# A nanobody against a putative Se/S carrier protein-like domain

The site on this target, a putative Se/S carrier protein-like domain-containing protein from Paenibacillaceae, posed a mixed chemical problem. A cluster of acidic side chains lay beside a largely nonpolar surface of leucine, methionine, phenylalanine and proline. Carboxylates are costly to take out of water, whereas nonpolar groups favor burial, and a single nanobody face had to accommodate both.

Target sequence: MEDSLVMAFDSTQQALRAEMLLEYADIENDMFPTPKEITAGCALSLQFPAAELEQVRQIVREEQVEIRGIFQNNQGRYELLVQPT

Starting nanobody sequence: EVQLVESGGGLVQPGGSLRLSCAASGFLGELTRDSWVRQAPGKGLEWIGRIKLSGRAKYNPSLKSLVTISRDNSKNTLYLQMNSLRAEDTATYYCAREELRFLDPASGLFIIEDYWGQGTTVTVSS

A model of the two together, with the target as the first chain:
């Protein structure tokens, strides 16, 4: 089973914008509250398939999406894979 | 307040098809996520799939070839199309709505609310 990744945001507006961009690119995604292991605040994240990582990174770069990072969930431990923008 | 009412259940012969409906009333937000779930007699809950407001659906892999979830946002209604039904598909079928609601959009403060219907029973029998 392919693991999912978590793209976390500090801005609710950027989270909503990113969801729209992933939908346009036909990338499976789900919005959910950011895990407390990533931030203590009330924040939103997008879950997407790890197989889509390169396309998601390209979208973030090309559309200048502001993200807190992209994380891998290893049994509740969130490890940073892609730096903040 | 959101209320969900399933309909369309009944008796169907093996190999038949059935379309269930879930009529929702009340608020329909941009971050609404709707699901179909079933419970066969004496069994636990089995997730069938979910559909986003956009119409993008995701399915339980074991059921993907047998079901299709759709929605009509102008009617605030979800559908579950089931084909090639077997006796093991006998169950009570529920729709559920998970809604992320902003309490203060400027600060991003939100809550998550869950709503469930009462269920509609499908019996697959000769």
């Amino acid at each position: 089973m392919e693991d999912s990744l978590v793209m976390a945001f500090d801005s609710t507006q950027q989270a909503l914008r990113a969801e729209m961009l992933l939908e346009y690119a036909d990338i499976e995604n789900d919005m959910f509250p950011t895990p407390k292991e990533i931030t203590a605040g009330c924040a939103l994240s997008l879950q997407f398939p790890a197989a889509e990582l390169e396309q998601v990174r390209q979208i973030v770069r090309e559309e200048q999406v502001e993200i807190r990072g992209i994380f891998q969930n290893n049994q509740g431990r969130y490890e940073l894979l892609v730096q903040p923008t | 307040e959101v209320q969900l009412v399933e309909s369309g259940g009944g008796l169907v012969q093996p190999g038949g098809s059935l379309r269930l409906s879930c009529a929702a009333s009340g608020f329909l937000g941009e971050l609404t996520r709707d699901s179909w779930v079933r419970q066969a007699p004496g069994k636990g809950l089995e997730w069938i799939g979910r559909i986003k407001l956009s119409g993008r659906a995701k399915y339980n892999p074991s059921l993907k070839s047998l079901v299709t979830i759709s929605r009509d946002n102008s009617k605030n209604t979800l559908y579950l199309q089931m084909n090639s039904l077997r006796a093991e598909d006998t169950a009570t079928y529920y729709c559920a709505r998970e809604e992320l609601r902003f309490l203060d959009p400027a600060s991003g403060l939100f809550i998550i609310e869950d709503y469930w219907g009462q269920g509609t029973t499908v019996t697959v029998s000769s």

All structures and mutation effects came from computation, not from experiment. Residues are numbered sequentially along each chain, without an antibody numbering scheme. Each design was made from, and compared with, the best one up to that point, called the template.

In the starting model, the binder's Arg33 in CDR1 and Arg50, Lys52 and Arg56 in CDR2 faced the acidic cluster. Its Leu31, Phe102, Phe110 and Ile112 lay against the less polar surface.

## The CDR3 face and the acidic cluster

With glycine 108 to phenylalanine in CDR3, the predicted affinity of the binder for the target fell sharply. Gly108 had only grazed the target's Thr12 and Cys42, and the mutant could not be placed reliably on the target. The loop may have lacked room for a ring, or needed a backbone shape that glycine adopts most easily.

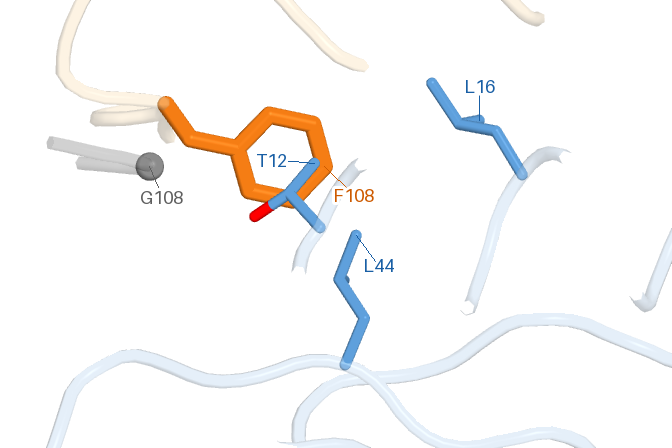
Glycine 108 to phenylalanine, overlaid on the template pose near target Thr12, Leu16 and Leu44, with the old side chain gray, the new one orange and target residues blue. Here and below, any dashes link polar atoms that lie close in one sampled model; only those that persist from model to model count as bonds in the text.

Carrying arginine 33 to isoleucine in CDR1, the binder was severely impaired in modelled binding relative to the template. Arg33 had formed a salt bridge with Asp30 on a target strand. No dependable pose emerged for the mutant, plausibly because a short, branched hydrocarbon offered this strand no polar partner.

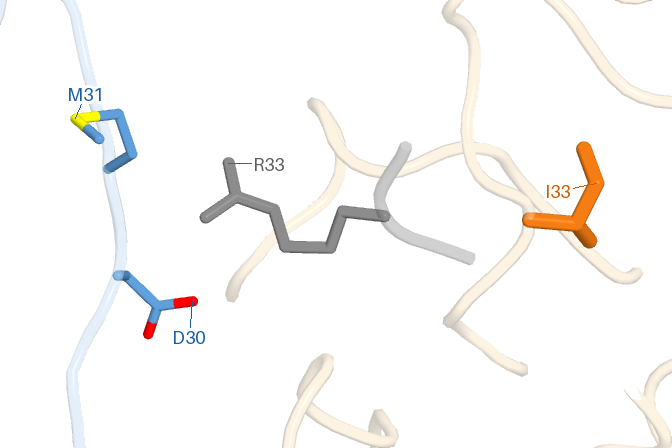
Arginine 33 to isoleucine, overlaid on the template pose beside target Asp30 and Met31.

For phenylalanine 110 to valine in CDR3, binding was expected to decrease relative to the template. The ring had rested against the target's Pro33, Cys42, Ala43 and Leu44. Valine kept the nonpolar character but was probably too small to span that patch, although its placement remained uncertain.

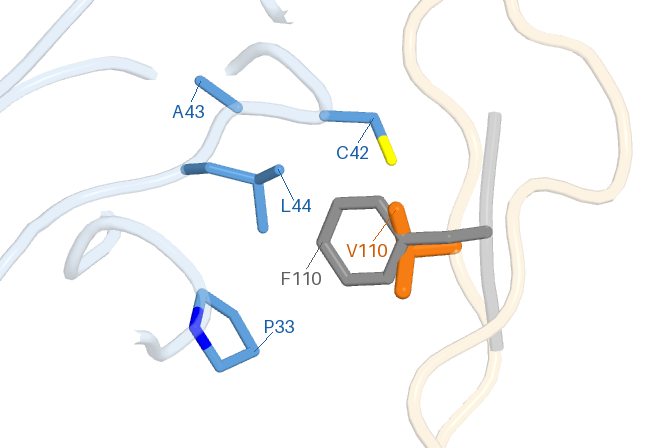
Phenylalanine 110 to valine, overlaid on the template pose with target Pro33, Cys42, Ala43 and Leu44.

Once lysine 52 to histidine was introduced in CDR2, the computed interaction weakened greatly. Lys52 had formed salt bridges with Glu19 and Glu23 on a target helix and hydrogen-bonded to the target's Asn29, including its backbone. The mutant gave no trustworthy complex. Histidine, shorter and mostly neutral, presumably could not stand in for an ammonium group at the end of a flexible chain.

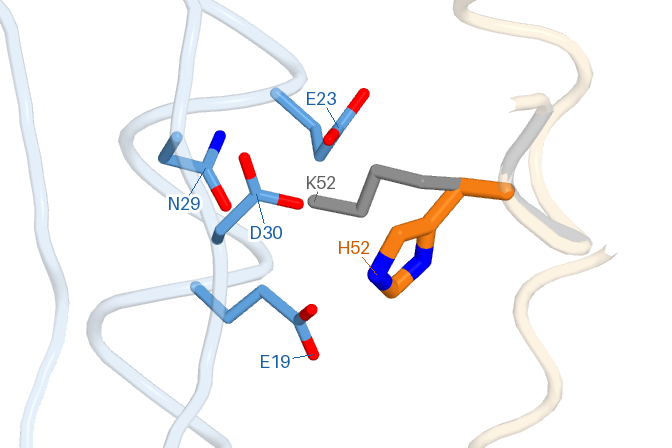
Lysine 52 to histidine, overlaid on the template pose among target Glu19, Glu23 and Asn29.

With arginine 56 to glycine in CDR2, predicted affinity dropped steeply. Arg56 had lain along the target's Glu23, Asp26 and Glu28, pairing with the charges of Glu23 and Asp26 and hydrogen-bonding to the Glu23 backbone. The mutant's binding mode was unresolved. Glycine removed the whole side chain and could also have loosened the loop, so the cost could not be assigned to charge.

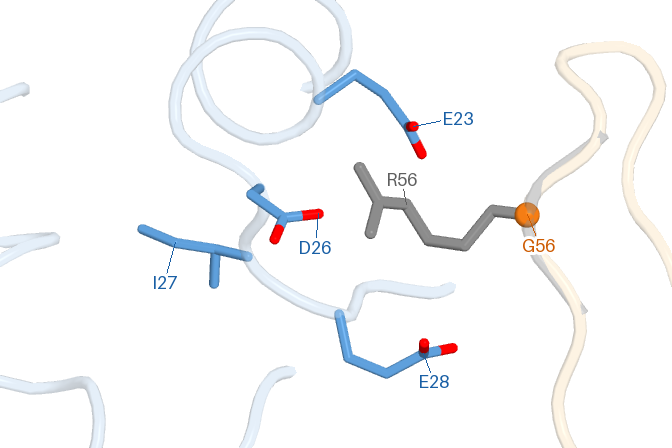
Arginine 56 to glycine, overlaid on the template pose near target Glu23, Asp26 and Glu28.

## Around the target's Asn29 and Asp30

Carrying arginine 33 to phenylalanine, the binder was predicted to bind far less well than the template. The mutation removed the group that had paired with the target's Asp30, and no convincing pose was found. Like isoleucine, a bare aromatic ring had no hydrogen bond to offer in exchange, which may explain their similar results.

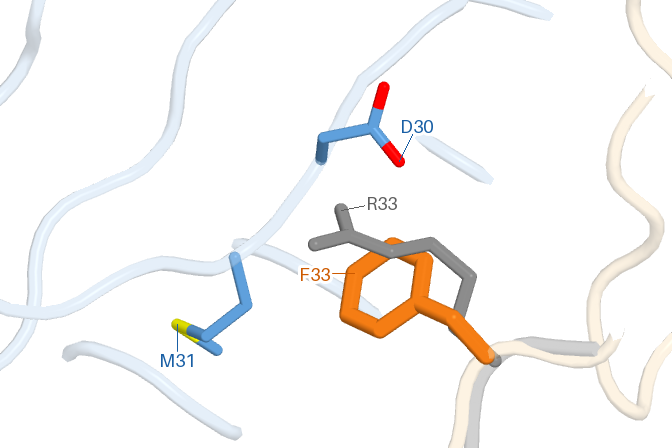
Arginine 33 to phenylalanine, overlaid on the template pose beside target Asp30 and Met31.

For arginine 50 to serine in CDR2, binding was expected to decrease markedly. Arg50 had bridged the target's Glu28 and Asp30, whereas the mutant could not be positioned with confidence. Serine, though polar, probably lacked both the reach and the charge to engage these carboxylates.

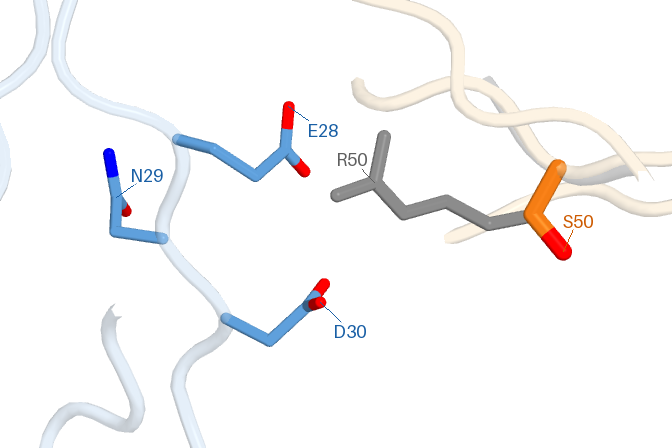
Arginine 50 to serine, overlaid on the template pose with target Glu28, Asn29 and Asp30.

Once arginine 50 to lysine was introduced, the modelled interaction weakened severely, again leaving no reliable pose. Lysine preserved the positive charge, so charge alone seemed insufficient. Arginine's broad, flat guanidinium group can donate hydrogen bonds in several directions, which may have suited it to holding the target's Glu28 and Asp30 together.

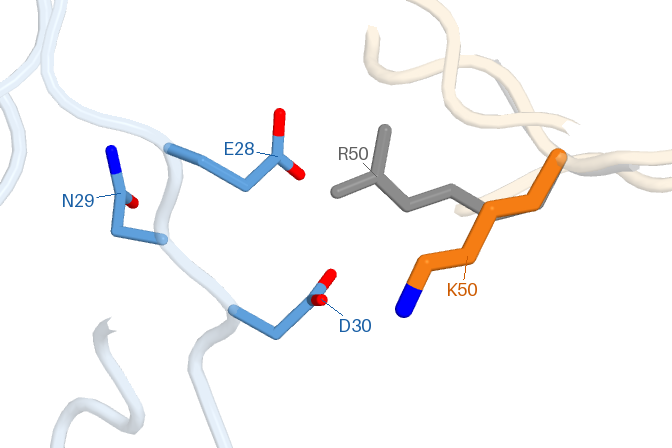
Arginine 50 to lysine, overlaid on the template pose with target Glu28, Asn29 and Asp30.

With arginine 33 to tyrosine, the predicted affinity rose, and this design became the template. In place of the salt bridge, Tyr33 lay against the target's Asp30 and hydrogen-bonded to the backbone of its Met31. Elsewhere, the binder's Lys58 gained a salt bridge to Asp30, and its Leu31 reached the target's Glu19 and Met31. The contrast with phenylalanine pointed to the hydroxyl: position 33 apparently needed a polar tip, but not necessarily a charge.

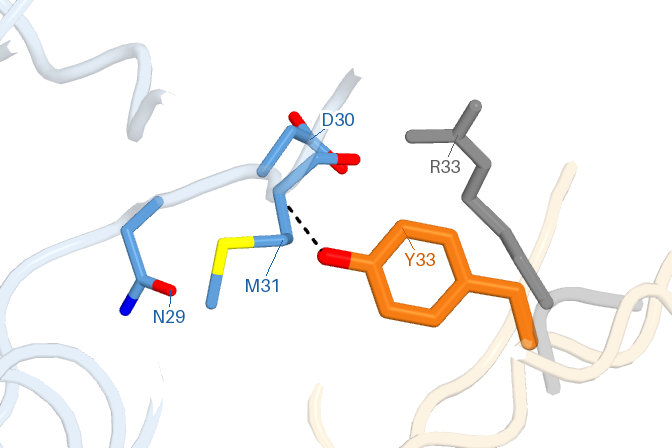
Arginine 33 to tyrosine, with target Asn29, Asp30 and Met31.

Carrying arginine 50 to lysine on the Tyr33 template, the binder was impaired in predicted binding. Here Arg50 had paired with the target's Glu28 and Asp30 and hydrogen-bonded to the Asn29 backbone, while lysine kept only the Asp30 salt bridge. The binder's Lys58 picked up Glu28, but its Leu31 lost touch with the target's Glu19. This supported the idea that lysine could do only part of arginine's job.

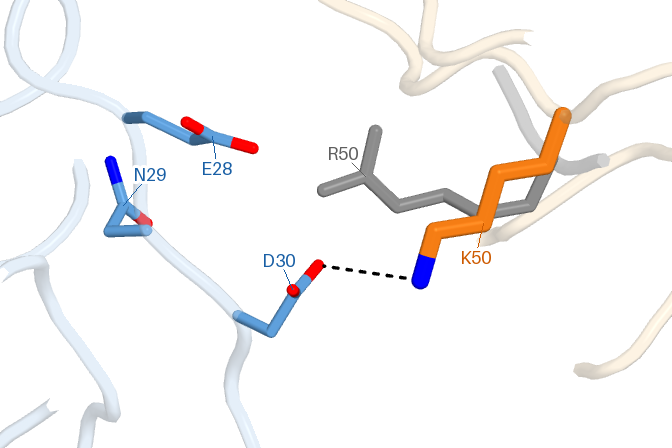
Arginine 50 to lysine, with target Glu28, Asn29 and Asp30.

For lysine 52 to tyrosine, binding was expected to fall far below that of the template. The lysine had linked the target's Glu19, Glu23 and Asn29, and no credible arrangement was found without it. A bulky, neutral phenol was probably a poor match for a spot flanked by carboxylates.

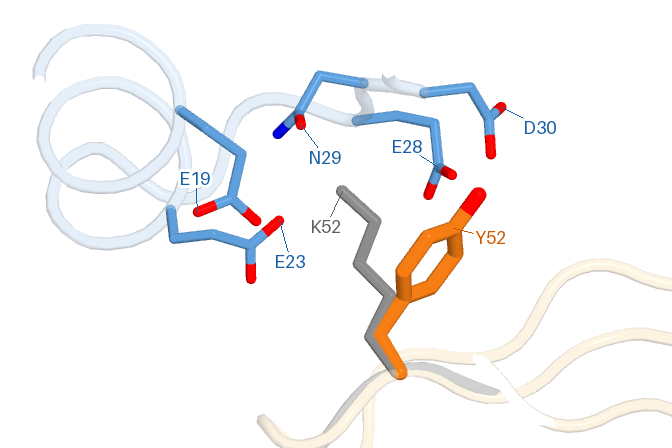
Lysine 52 to tyrosine, overlaid on the template pose among target Glu19, Glu23, Glu28 and Asn29.

Once lysine 52 to proline was introduced, the computed interaction weakened drastically, and the pose was again uncertain. Proline could not reproduce the lysine's salt bridges or hydrogen bonds, and it might have distorted CDR2. Histidine, tyrosine and proline all lacked a long cationic side chain, the simplest explanation for their shared result.

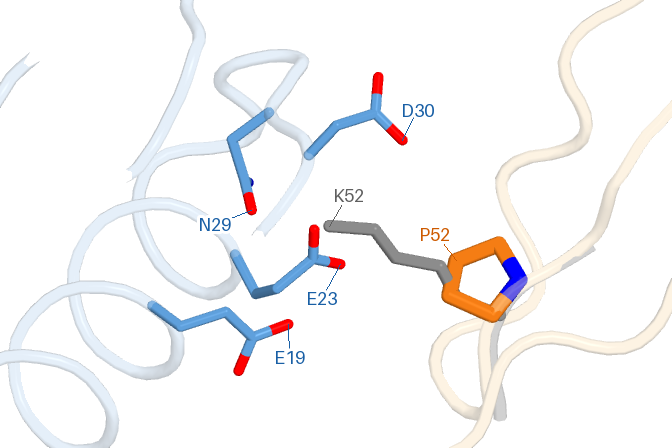
Lysine 52 to proline, overlaid on the template pose among target Glu19, Glu23 and Asn29.

## The surface beneath CDR3

With phenylalanine 102 to proline in CDR3, the predicted affinity fell a long way. In the template, Phe102 had leaned on the target's Thr12, Gln13 and Leu16. The mutant had no well-defined pose to show what mattered, but proline restricts the backbone and removes an amide hydrogen, so a change in loop shape was a plausible cause.

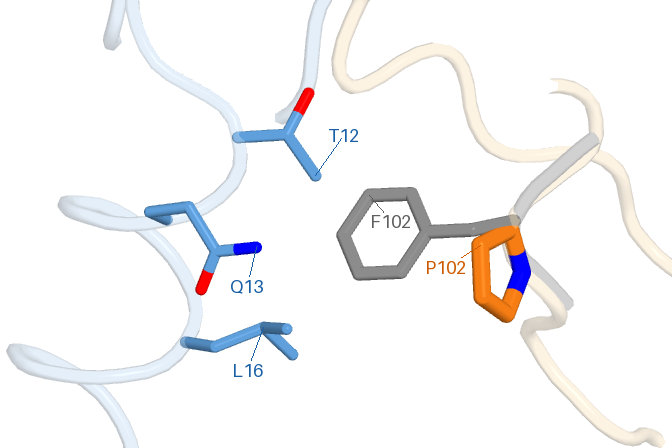
Phenylalanine 102 to proline, overlaid on the template pose near target Thr12, Gln13 and Leu16.

Carrying isoleucine 112 to phenylalanine in CDR3, the binder was improved in modelled binding, and the mutation joined Tyr33 in the template. Ile112 had reached only the target's Pro33, whereas the ring covered Met31, Phe32, Pro33 and Leu44. The binder's Tyr33 also settled against Met31. The larger, flatter side chain probably buried nonpolar surface that isoleucine had left exposed.

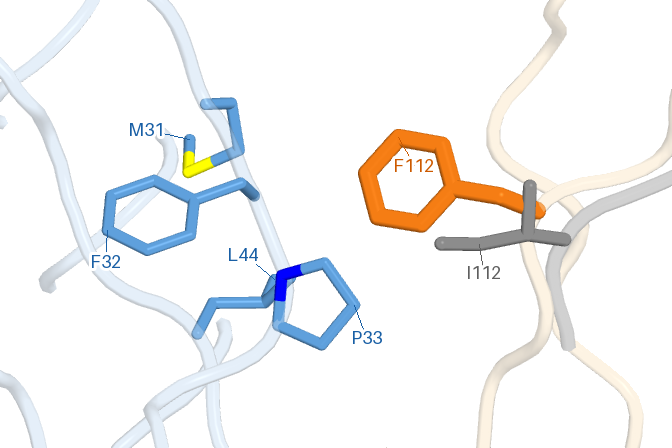
Isoleucine 112 to phenylalanine, with target Met31, Phe32, Pro33 and Leu44.

For phenylalanine 102 to valine, binding was expected to increase, and this mutation was also carried forward. Valine only brushed the target's Thr12 and Leu16, where the ring had made firm contact. The binder's Glu30 gained contact with Leu16, while its Ser54 lost a hydrogen bond to the target's Glu23 and its Leu109 eased away from the target's Cys42. These shifts did not clearly explain the gain. The ring was evidently dispensable, however, which favored a backbone explanation for the proline result.

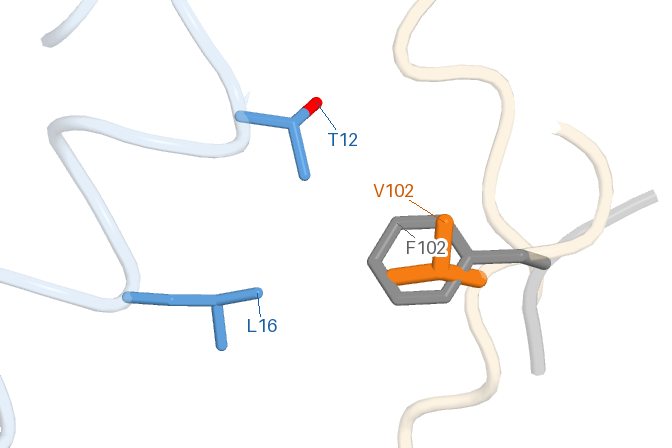
Phenylalanine 102 to valine, with target Thr12 and Leu16.

## Along CDR3 and the target's loops

Once isoleucine 111 to arginine was introduced in CDR3, the predicted interaction persisted essentially unaltered, and the template kept isoleucine. Neither side chain made a lasting contact with the target. Although it sat between the binder's Phe110 and Phe112, this residue probably pointed away from the interface.

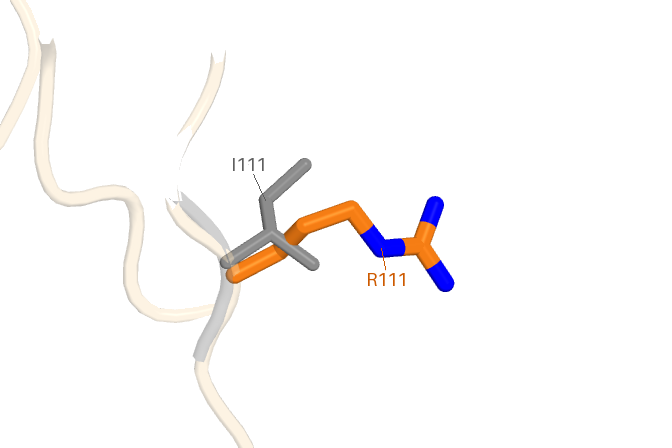
Isoleucine 111 to arginine, with no target residue near enough to be drawn.

With arginine 56 to glutamine, the computed affinity stayed about where it was, and the template kept arginine. Glutamine still lay against the target's Glu28 but gave up the contacts with Glu23 and Asp26, and the binder's Arg50 lost its salt bridge to Glu28. The contacts did not explain why this cost so little. Exposed salt bridges often add little net stability, and the comparison with glycine suggested that having a side chain here mattered more than its charge.

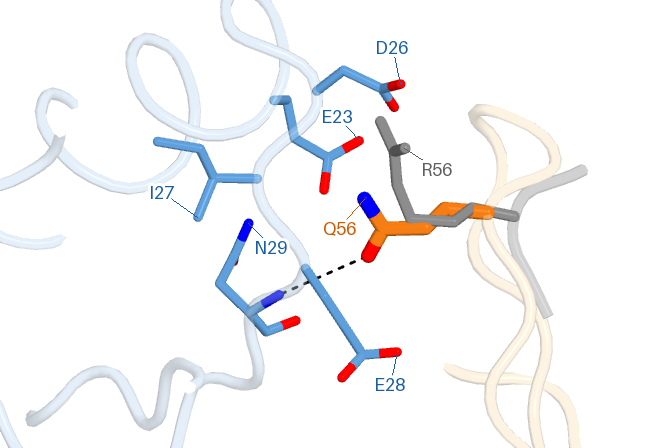
Arginine 56 to glutamine, with target Glu23, Asp26 and Glu28.

Carrying leucine 109 to methionine in CDR3, the binder was practically unchanged in predicted binding, and the mutation was not kept. Leu109 had only skimmed the target's Cys42, and methionine found no consistent partner, so there was probably little to lose in the exchange.

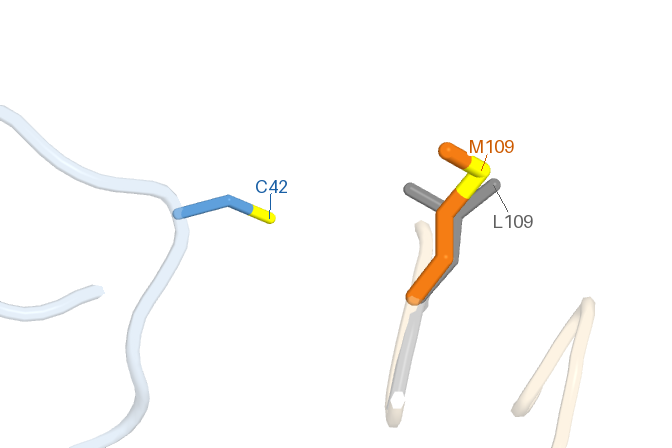
Leucine 109 to methionine, with target Cys42.

## The whole interface

The best design combined arginine 33 to tyrosine, isoleucine 112 to phenylalanine and phenylalanine 102 to valine. It was predicted to bind far better than the starting nanobody, and its interface was modelled with moderate confidence.

Sequence of the best design: EVQLVESGGGLVQPGGSLRLSCAASGFLGELTYDSWVRQAPGKGLEWIGRIKLSGRAKYNPSLKSLVTISRDNSKNTLYLQMNSLRAEDTATYYCAREELRVLDPASGLFIFEDYWGQGTTVTVSS

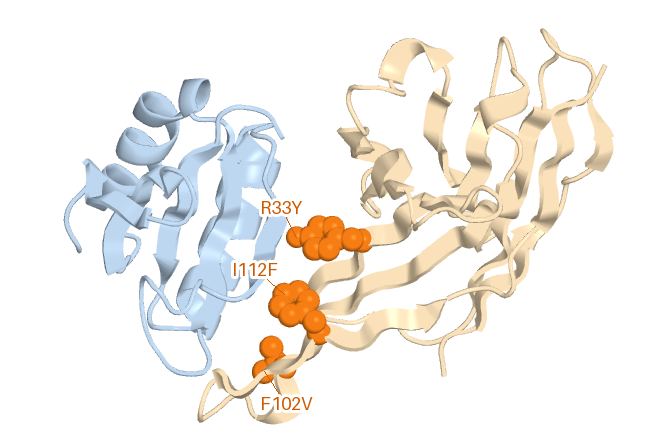
The whole complex, with the target pale blue, the binder pale orange and the side chains that differ from the start as orange spheres.

On the acidic side, the predictions favored specific cations in the binder: arginine at 50 for the target's Glu28 and Asp30, and lysine at 52 for its Glu23, both also hydrogen-bonding to its Asn29. At binder position 33 they favored tyrosine, which reached the target's Met31 backbone while the binder's Lys58 paired with Asp30. Position 56 accepted either arginine or glutamine.

On the nonpolar side, they favored phenylalanines at binder positions 110 and 112, together covering the target from Met31 to Pro33 and from Cys42 to Leu44. They preferred valine at 102 and glycine at 108, which made a backbone hydrogen bond to the target's Thr12 in the best design. Positions 109 and 111 tolerated the one mutation tried at each.

The predictions argued against replacing the binder's Lys52 or Arg50, even with lysine in the latter case. They also disfavored a purely nonpolar side chain at 33, glycine at 56, proline at 102, a bulky ring at 108 and a small side chain at 110.